Target, a ParB/Sulfiredoxin domain-containing protein from Bacillota: MIYGSTKCAIEYAQRGAIDEWIQLFLRNEGVNVALADGLLEKKRYYIGPVVTDISEFGIEEGAPSYLTKENDIAWFFHVVDKMKIAYGDWDFPPLIVFYSAGKYEIADGRHRNEAFRQMNIKQVPVIFWTDTEEDFRYMIEHTSSMGMNLG

Starting minibinder, 71 residues: MRELAKVIKRKGFKVKKFRLRKSPKSKTVYGVLFLVNDNTALFVGIEIEAKSKEEAREKFREFIKEIEEAE

Predicted complex (target, then binder):
């Protein structure tokens, strides 16, 4: 089964099942079961997929700071390089981004985000989630209109 | 939910479609809205607490009414 594409994420969103796509992707191609389990622990608000300018989110450049071993950092950039090579032929999945009180955190897609940054690609599909209605209202109010967001 | 309805109304969104889904292993029902204004479609997921689909549908219809009546 192929969940790891933006086309698939859009199809699920159009059926009213963006939360289901997130779970299927994270447990399969995304290989991020910890995040998948964590998202089910409480009420979440989801928005997307939407094409977003990721350069404005203040997301840290380079390898995540929690990677401290040299081999882990080298492997991170090795994977990033592979993604840059695949970019033109890859319907990559949306980034999954947490918004809270003015801050953005890439919960899934750190390799893809770094690849995009290195290639100077700013407009990418993103799915946001928030934990509170207040943050959700902020996101709806301030998310820019990008055509039909999902085609 | 009233403040959320105001924001949705202020952005000019109308509800084109509403679907209910049961949350896994939860007493919640997941409502997803397909919001449309003149230039944009936006998918949003809203989880509401309800003991049944009937209760959830009633709560969600009231929310849609709040959007329509919001200032």
């Amino acid at each position: 089964m192929i969940y790891g594409s933006t086309k698939c994420a859009i199809e699920y969103a159009q059926r009213g099942a963006i939360d289901e796509w997130i779970q299927l992707f994270l447990r399969n191609e995304g290989v991020n079961v910890a995040l998948a389990d964590g998202l089910l622990e409480k009420k979440r608000y989801y928005i997307g997929p939407v094409v977003t300018d990721i350069s404005e989110f203040g997301i840290e450049e380079g390898a995540p700071s929690y990677l401290t071993k040299e081999n882990d950092i080298a492997w991170f950039f090795h994977v990033v390089d592979k993604m840059k090579i695949a970019y033109g032929d890859w319907d990559f999945p949306p980034l999954i981004v947490f918004y809270s009180a003015g801050k953005y955190e890439i919960a899934d897609g750190r390799h893809r985000n770094e690849a995009f940054r290195q290639m100077n690609i700013k407009q990418v599909p993103v799915i946001f989630w928030t934990d509170t209605e207040e943050d959700f209202r902020y996101m709806i109010e301030h998310t820019s209109s990008m055509g039909m967001n999902l085609g | 939910m009233r403040e959320l309805a105001k924001v949705i109304k202020r952005k000019g969104f109308k509800v084109k479609k509403f679907r209910l889904r049961k949350s896994p292993k939860s007493k919640t029902v997941y409502g997803v809205l397909f919001l449309v204004n003149d230039n944009t479609a936006l998918f949003v997921g809203i989880e509401i607490e309800a003991k049944s689909k009937e209760e959830a549908r009633e709560k969600f219809r009231e929310f849609i009414k709040e959007i329509e009546e919001a200032e």

The site had two main parts. The binder's third strand paired with the target strand around Tyr46, while its first helix lay against the target helix bearing Glu133, Phe136, Arg137, Ile140 and Glu141. Its other strands reached target Gly16 through Glu20. All structures and outcomes here were computed, and none comes from a binding experiment.

The first variant, V32I, left predicted binding about the same. On the binder's second strand, either side chain rested against target Gly16, so the extra methyl group found no new partner. Val32 stayed.

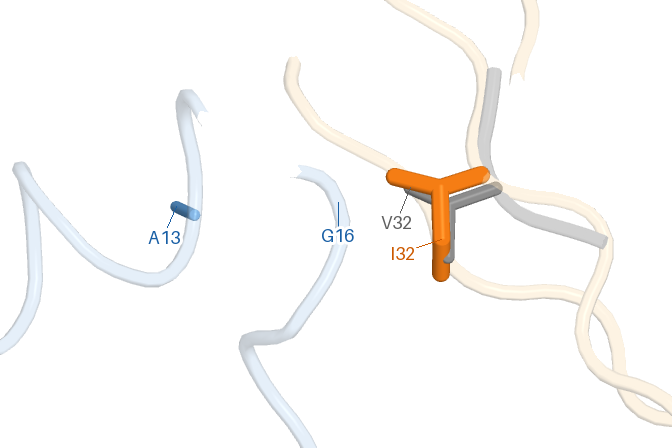
V32I beside target Ala13 and Gly16, with the old side chain gray, the new one orange and target residues blue. The close-ups each come from a single predicted structure, whose polar contacts are dashed; some don't hold up in repeat predictions, and the text doesn't count them.

F43P with E47D also made little difference in silico and was dropped. In the third strand, proline, which has no amide hydrogen, lost Phe43's backbone pairing with target Gly48 and lay against Ile47 and Val50. Binder residue 47 left target Lys43 for Asn149. The binder docked differently, so this says little about tolerance in the original arrangement.

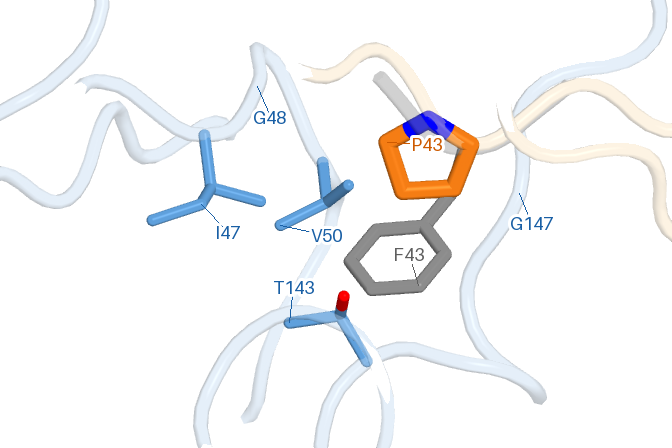
F43P with target Ile47, Gly48 and Val50, the old binder overlaid on the new pose.

K11L gave a far better predicted binder and became the running best. On the first helix, lysine had touched target Glu141 and hydrogen-bonded to its backbone. Leucine nestled among Ile140, Glu141 and Ser144, and burying a nonpolar side chain there probably outweighed the lost bond. Binder Phe13 also reached target Ser144, and binder Pro24 met target Leu40.

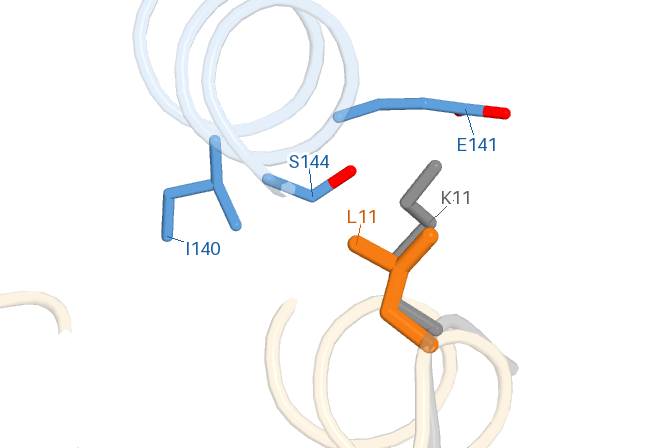
K11L against target Ile140, Glu141 and Ser144.

Together, N39Y and E47A were predicted to weaken binding greatly. The binder's loop residue Asn39 had shared a backbone hydrogen bond with target Leu150, whereas tyrosine found no lasting partner. Ala47 still touched target Lys43 and bonded to Arg44 through the backbone. Either the lost loop anchor or the lost carboxylate could have been responsible.

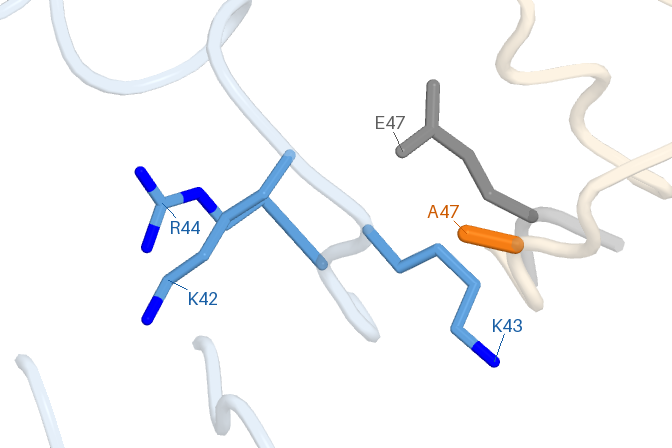
E47A near target Lys42, Lys43 and Arg44.

E47Y alone underperformed the running best in silico. Tyrosine stayed against target Lys43 but lacked glutamate's hydrogen bond to the Arg44 backbone, suggesting that this end of the strand needed polar bonding more than bulk.

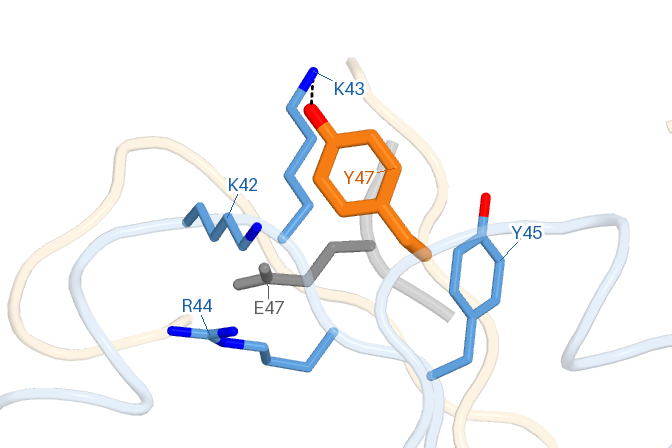
E47Y alongside target Lys42 through Tyr45.

With G45V and I46V, the design was much less likely to bind, by the model. Val45 kept the backbone pairing with target Tyr46 and added side-chain contact. Shortening binder Ile46 preserved contact with target Phe136 but gave up Tyr45. That loss was a plausible cause, though this pair alone could not establish it.

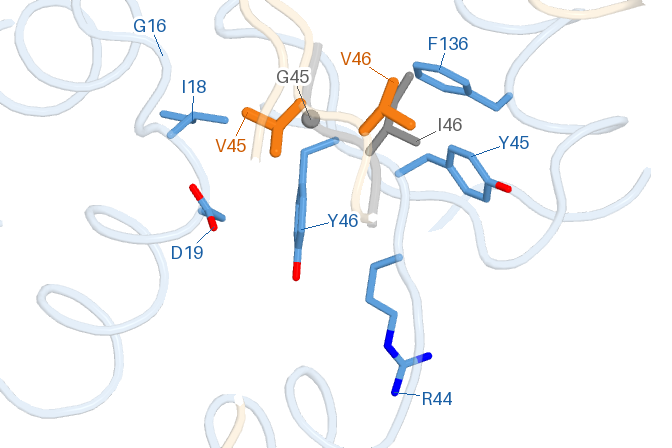
G45V and I46V with target Tyr45, Tyr46 and Phe136 among the surrounding residues.

Combining L4E, K17L and T40K produced a far poorer predicted binder. Leu4 had lain against target Glu133, Phe136 and Arg137, and glutamate held none of them. In a different docking arrangement, binder residue 17 moved from target Gln14 to Ser144 and Met148, while residue 40 left Ser144 and Gly147 for Gly16 and a salt bridge with Asp19. These new contacts apparently could not replace the original fit.

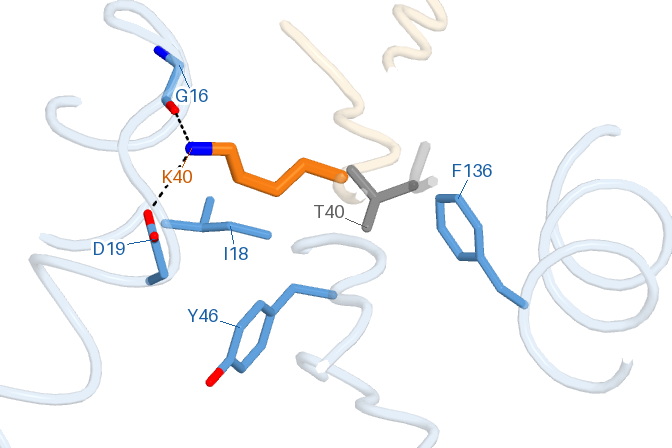
T40K near target Gly16, Ile18 and Asp19, with the old binder superimposed on the new pose.

Y30F plus F34H was predicted to strengthen binding, and both second-strand substitutions were carried forward. Phe30 touched target Asp19 and Tyr46 just as tyrosine had. His34 only grazed target Gly151, where Phe34 had lacked any stable contact. Those local changes hardly explain the gain, although elsewhere binder Leu4 and Arg21 acquired hydrogen bonds to target Glu133 and Gly16, respectively.

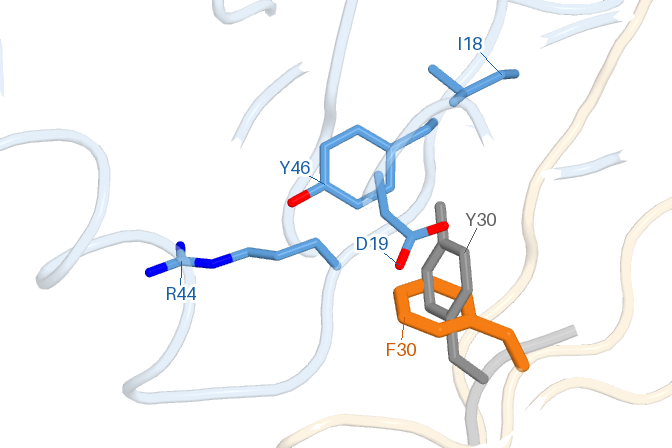
Y30F among target Ile18, Asp19, Arg44 and Tyr46.

On its own, I46V was expected to hurt badly. Isoleucine had spanned target Tyr45 and Phe136, linking the strand and helix halves of the site. Valine reached only Tyr45 this time, having reached only Phe136 in the earlier pair. It seemed one carbon too short to hold both rings.

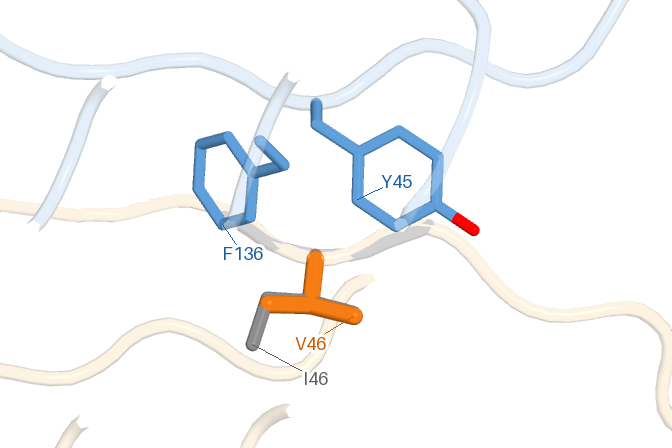
I46V with target Tyr45 and Phe136.

The variant carrying K16R, K17R and V36M outperformed the running best in silico and replaced it. On the first strand, Lys16 had made no persistent contact and Lys17 had merely brushed target Gln14 and Arg15. Arg16 now hydrogen-bonded to the target's Gln14 backbone, while Arg17 bonded to the Gly16 backbone and formed a salt bridge with Glu20. Binder residue 36 remained out of contact. The arginines, with their broad hydrogen-bonding heads, offer a plausible explanation, but no substitution was isolated.

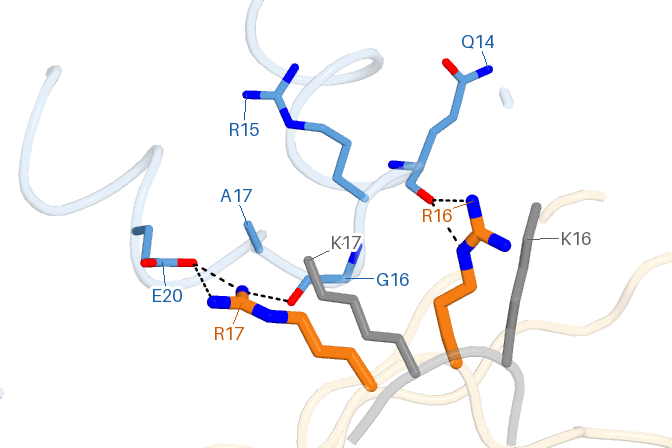
K16R and K17R near target Gln14, Gly16 and Glu20, the old binder overlaid on the new pose.

R17K, G45Q and I46F together sharply weakened predicted binding. Lys17 lost arginine's hold on target Gly16 and Glu20. Gln45 kept the strand pairing and added hydrogen bonds to target Ile18 and Asp19, and Phe46 still touched target Tyr45 and Phe136. However, the binder shifted and its helix contacts rearranged, perhaps to accommodate the larger strand residues.

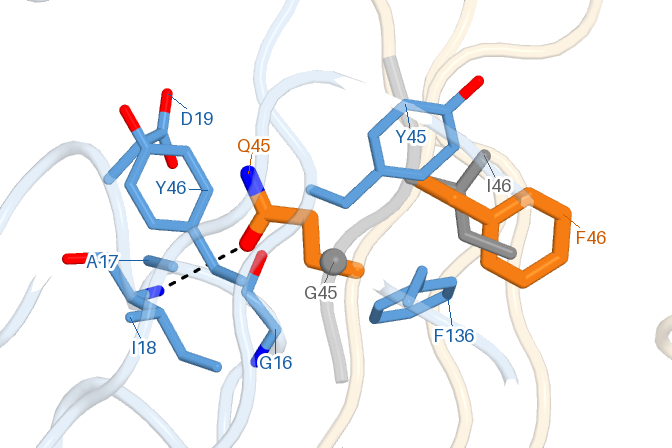
G45Q and I46F with target Ile18, Asp19, Tyr45, Tyr46 and Phe136.

A poorer predicted binder came from R17H, R19M and E47D. His17 let go of target Gly16 and Glu20, and Met19 traded salt bridges with Asp19 and Glu20 for contact with Gln14 through Gly16. Asp47 kept the hydrogen bonds to target Arg44 as the binder shifted. Removing positive charge opposite the acidic patch may have been the main cost.

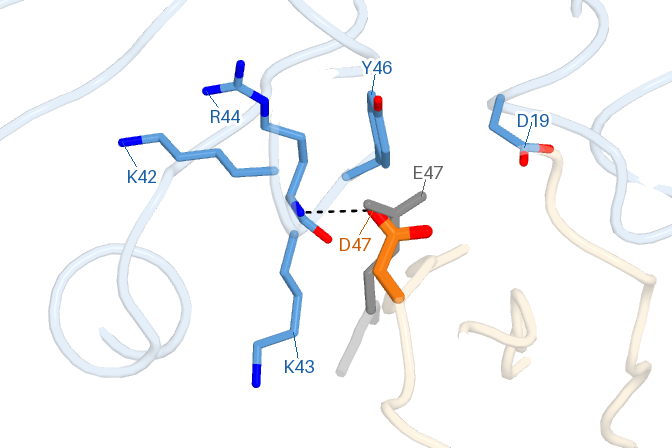
E47D near target Asp19, Lys43 and Arg44.

L11A with R21K made binding less likely, by the model. Alanine only skimmed target Ile140 and Ser144, where leucine had fitted closely. Lys21 formed a salt bridge with target Asp19 in place of arginine's hydrogen bonds to the Leu40 and Lys42 backbones. Both positions surrendered something, so the blame could not be divided.

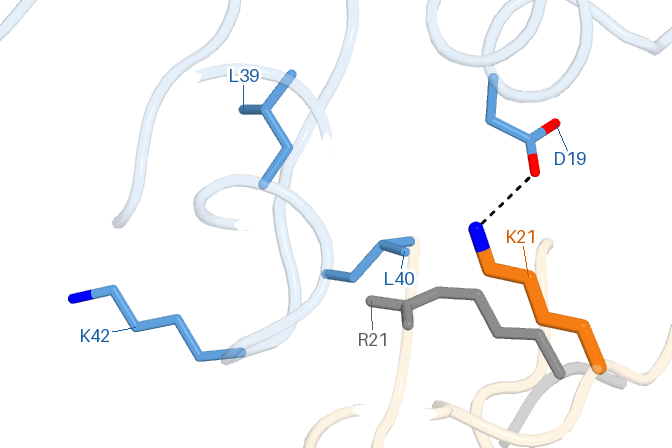
R21K with target Asp19, Leu39, Leu40 and Lys42.

G45V by itself was predicted to be roughly neutral, and glycine was retained. Valine preserved the backbone bond to target Tyr46 and leaned on that residue, while some contacts elsewhere lapsed. This pointed to I46V as the likelier culprit in their earlier pairing.

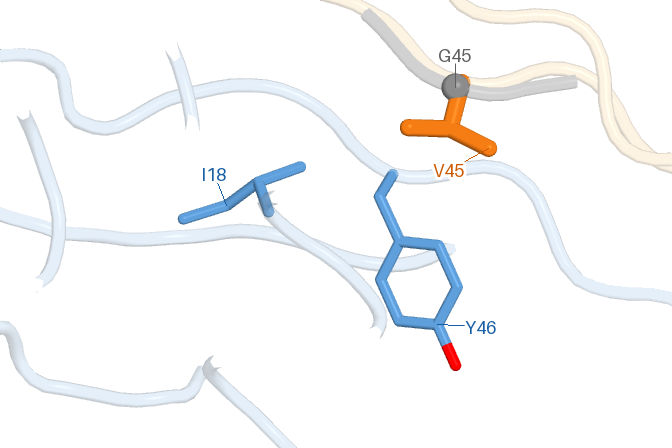
G45V beside target Ile18 and Tyr46.

R19K and L42K performed about as well as the running best in silico and were not kept. Lys19 maintained the salt bridges to target Asp19 and Glu20, consistent with charge being what mattered there. Lys42 exchanged leucine's packing around target Ile47 and Val50 for hydrogen bonds to Asn149 and the Thr143 backbone, possibly an even trade.

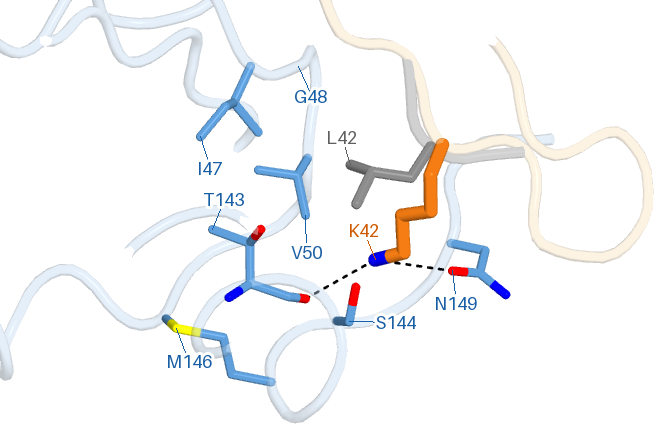
L42K among target Ile47, Val50, Thr143 and Asn149.

F43S was expected to hurt binding. The phenyl ring had covered target Ala13, Gln14, Ile18 and Gly151, whereas serine touched Ile18 and Tyr46. Its backbone partner also changed from target Gly48 to Tyr46 as the binder slid, suggesting that the ring helped set the strand's alignment. Proline had likewise accompanied a changed pose, though without a net penalty in that paired variant.

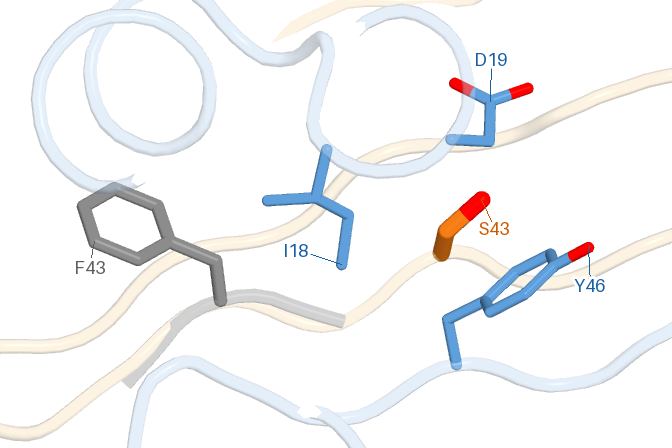
F43S with target Ile18, Asp19 and Tyr46, the old binder superimposed on the new pose.

E3N made the design a much poorer predicted binder. Both side chains touched target Arg137, so the local contacts do not explain the size of the drop. The binder shifted, separating its Val7 from target Glu141 and its Leu11 from Ser144. A negative charge near Arg137 may have helped position the helix, but that is conjecture.

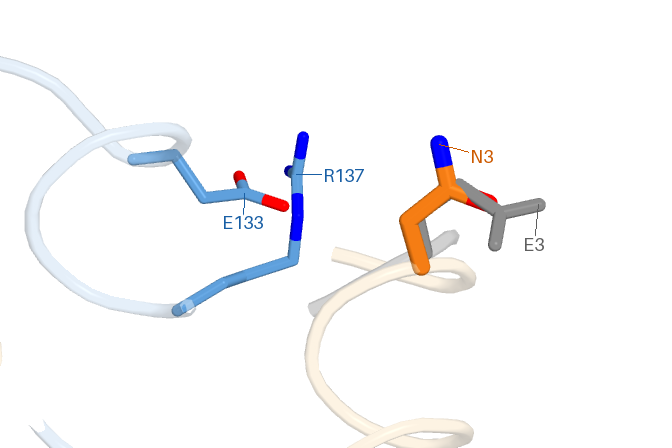
E3N next to target Glu133 and Arg137.

V44F combined with E47F underperformed by a wide margin in silico. Val44 had fitted against target Ile47, Phe136 and Ile140, while the larger ring met Tyr45 and Phe136 instead. Phe47 touched target Lys43 but lost the hydrogen bonds to Arg44, echoing E47Y. Crowding and looser strand pairing could both have contributed.

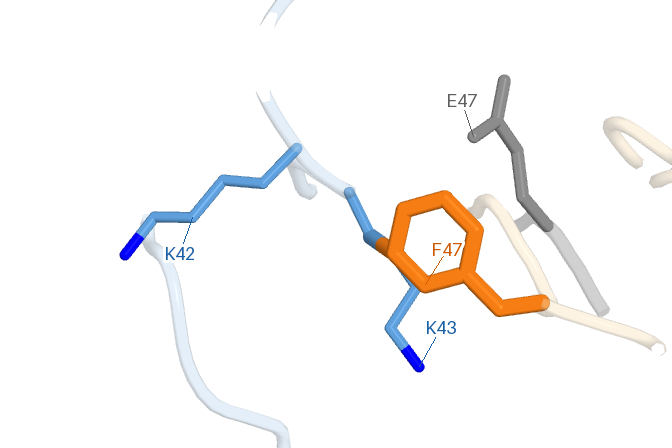
E47F by target Lys42 and Lys43, the old binder overlaid on the new pose.

L4P, R17Y and I48N left the design far less likely to bind, by the model. No reliable docking arrangement emerged, so new contacts could not be assigned. Proline may have disrupted the helix where Leu4 met target Phe136, and tyrosine lacked Arg17's charge for target Glu20. Binder Ile48 had only brushed target Lys43.

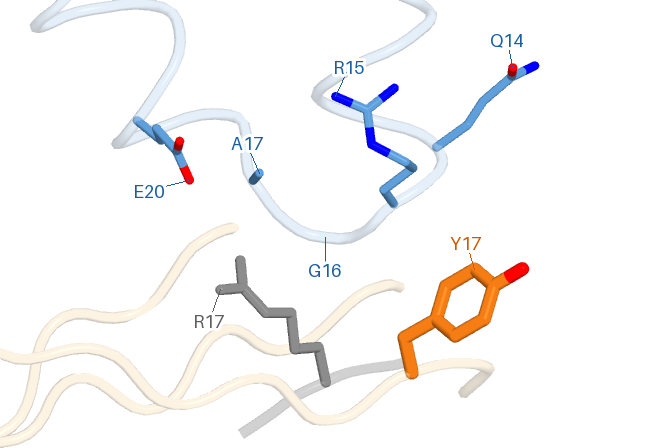
R17Y with target Gln14 through Ala17 and Glu20.

The overall best carried K11L, K16R, K17R, Y30F, F34H and V36M. It was a far better predicted binder than the start, with a confidently modelled interface.

Its sequence: MRELAKVIKRLGFKVRRFRLRKSPKSKTVFGVLHLMNDNTALFVGIEIEAKSKEEAREKFREFIKEIEEAE

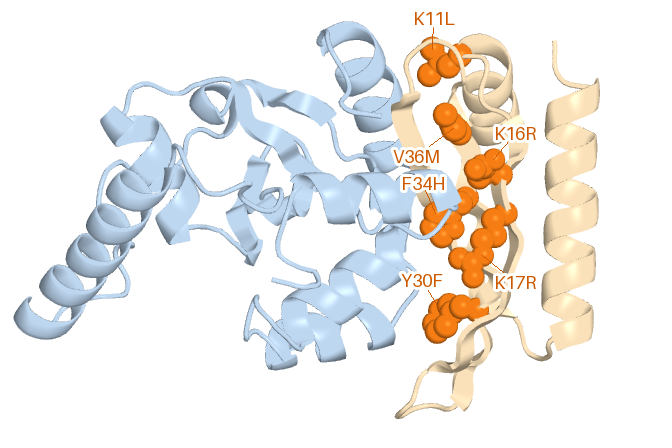
The whole final complex, with the target pale blue, the binder pale orange and side chains that differ from the start as orange spheres.

For this target, the predictions favor a binder strand paired along target Arg44 to Gly48 and carrying closely sized side chains. That means phenylalanine at binder position 43, valine at 44, and especially isoleucine at 46 to span target Tyr45 and Phe136. Position 45 accepts glycine or valine, and glutamate suits 47. On the helix, they favor Leu11 against target Ile140, along with Glu3 and Leu4 near target Arg137. On the first strand, they favor positive charge facing target Asp19 and Glu20, with arginine at 17 and arginine or lysine at 19, although that evidence comes from combined substitutions. The changes to avoid are shortening position 46, serine at 43, asparagine at 3, aromatics at 47 and, less certainly, extra bulk at 44 or replacing the leucines at 4 and 11.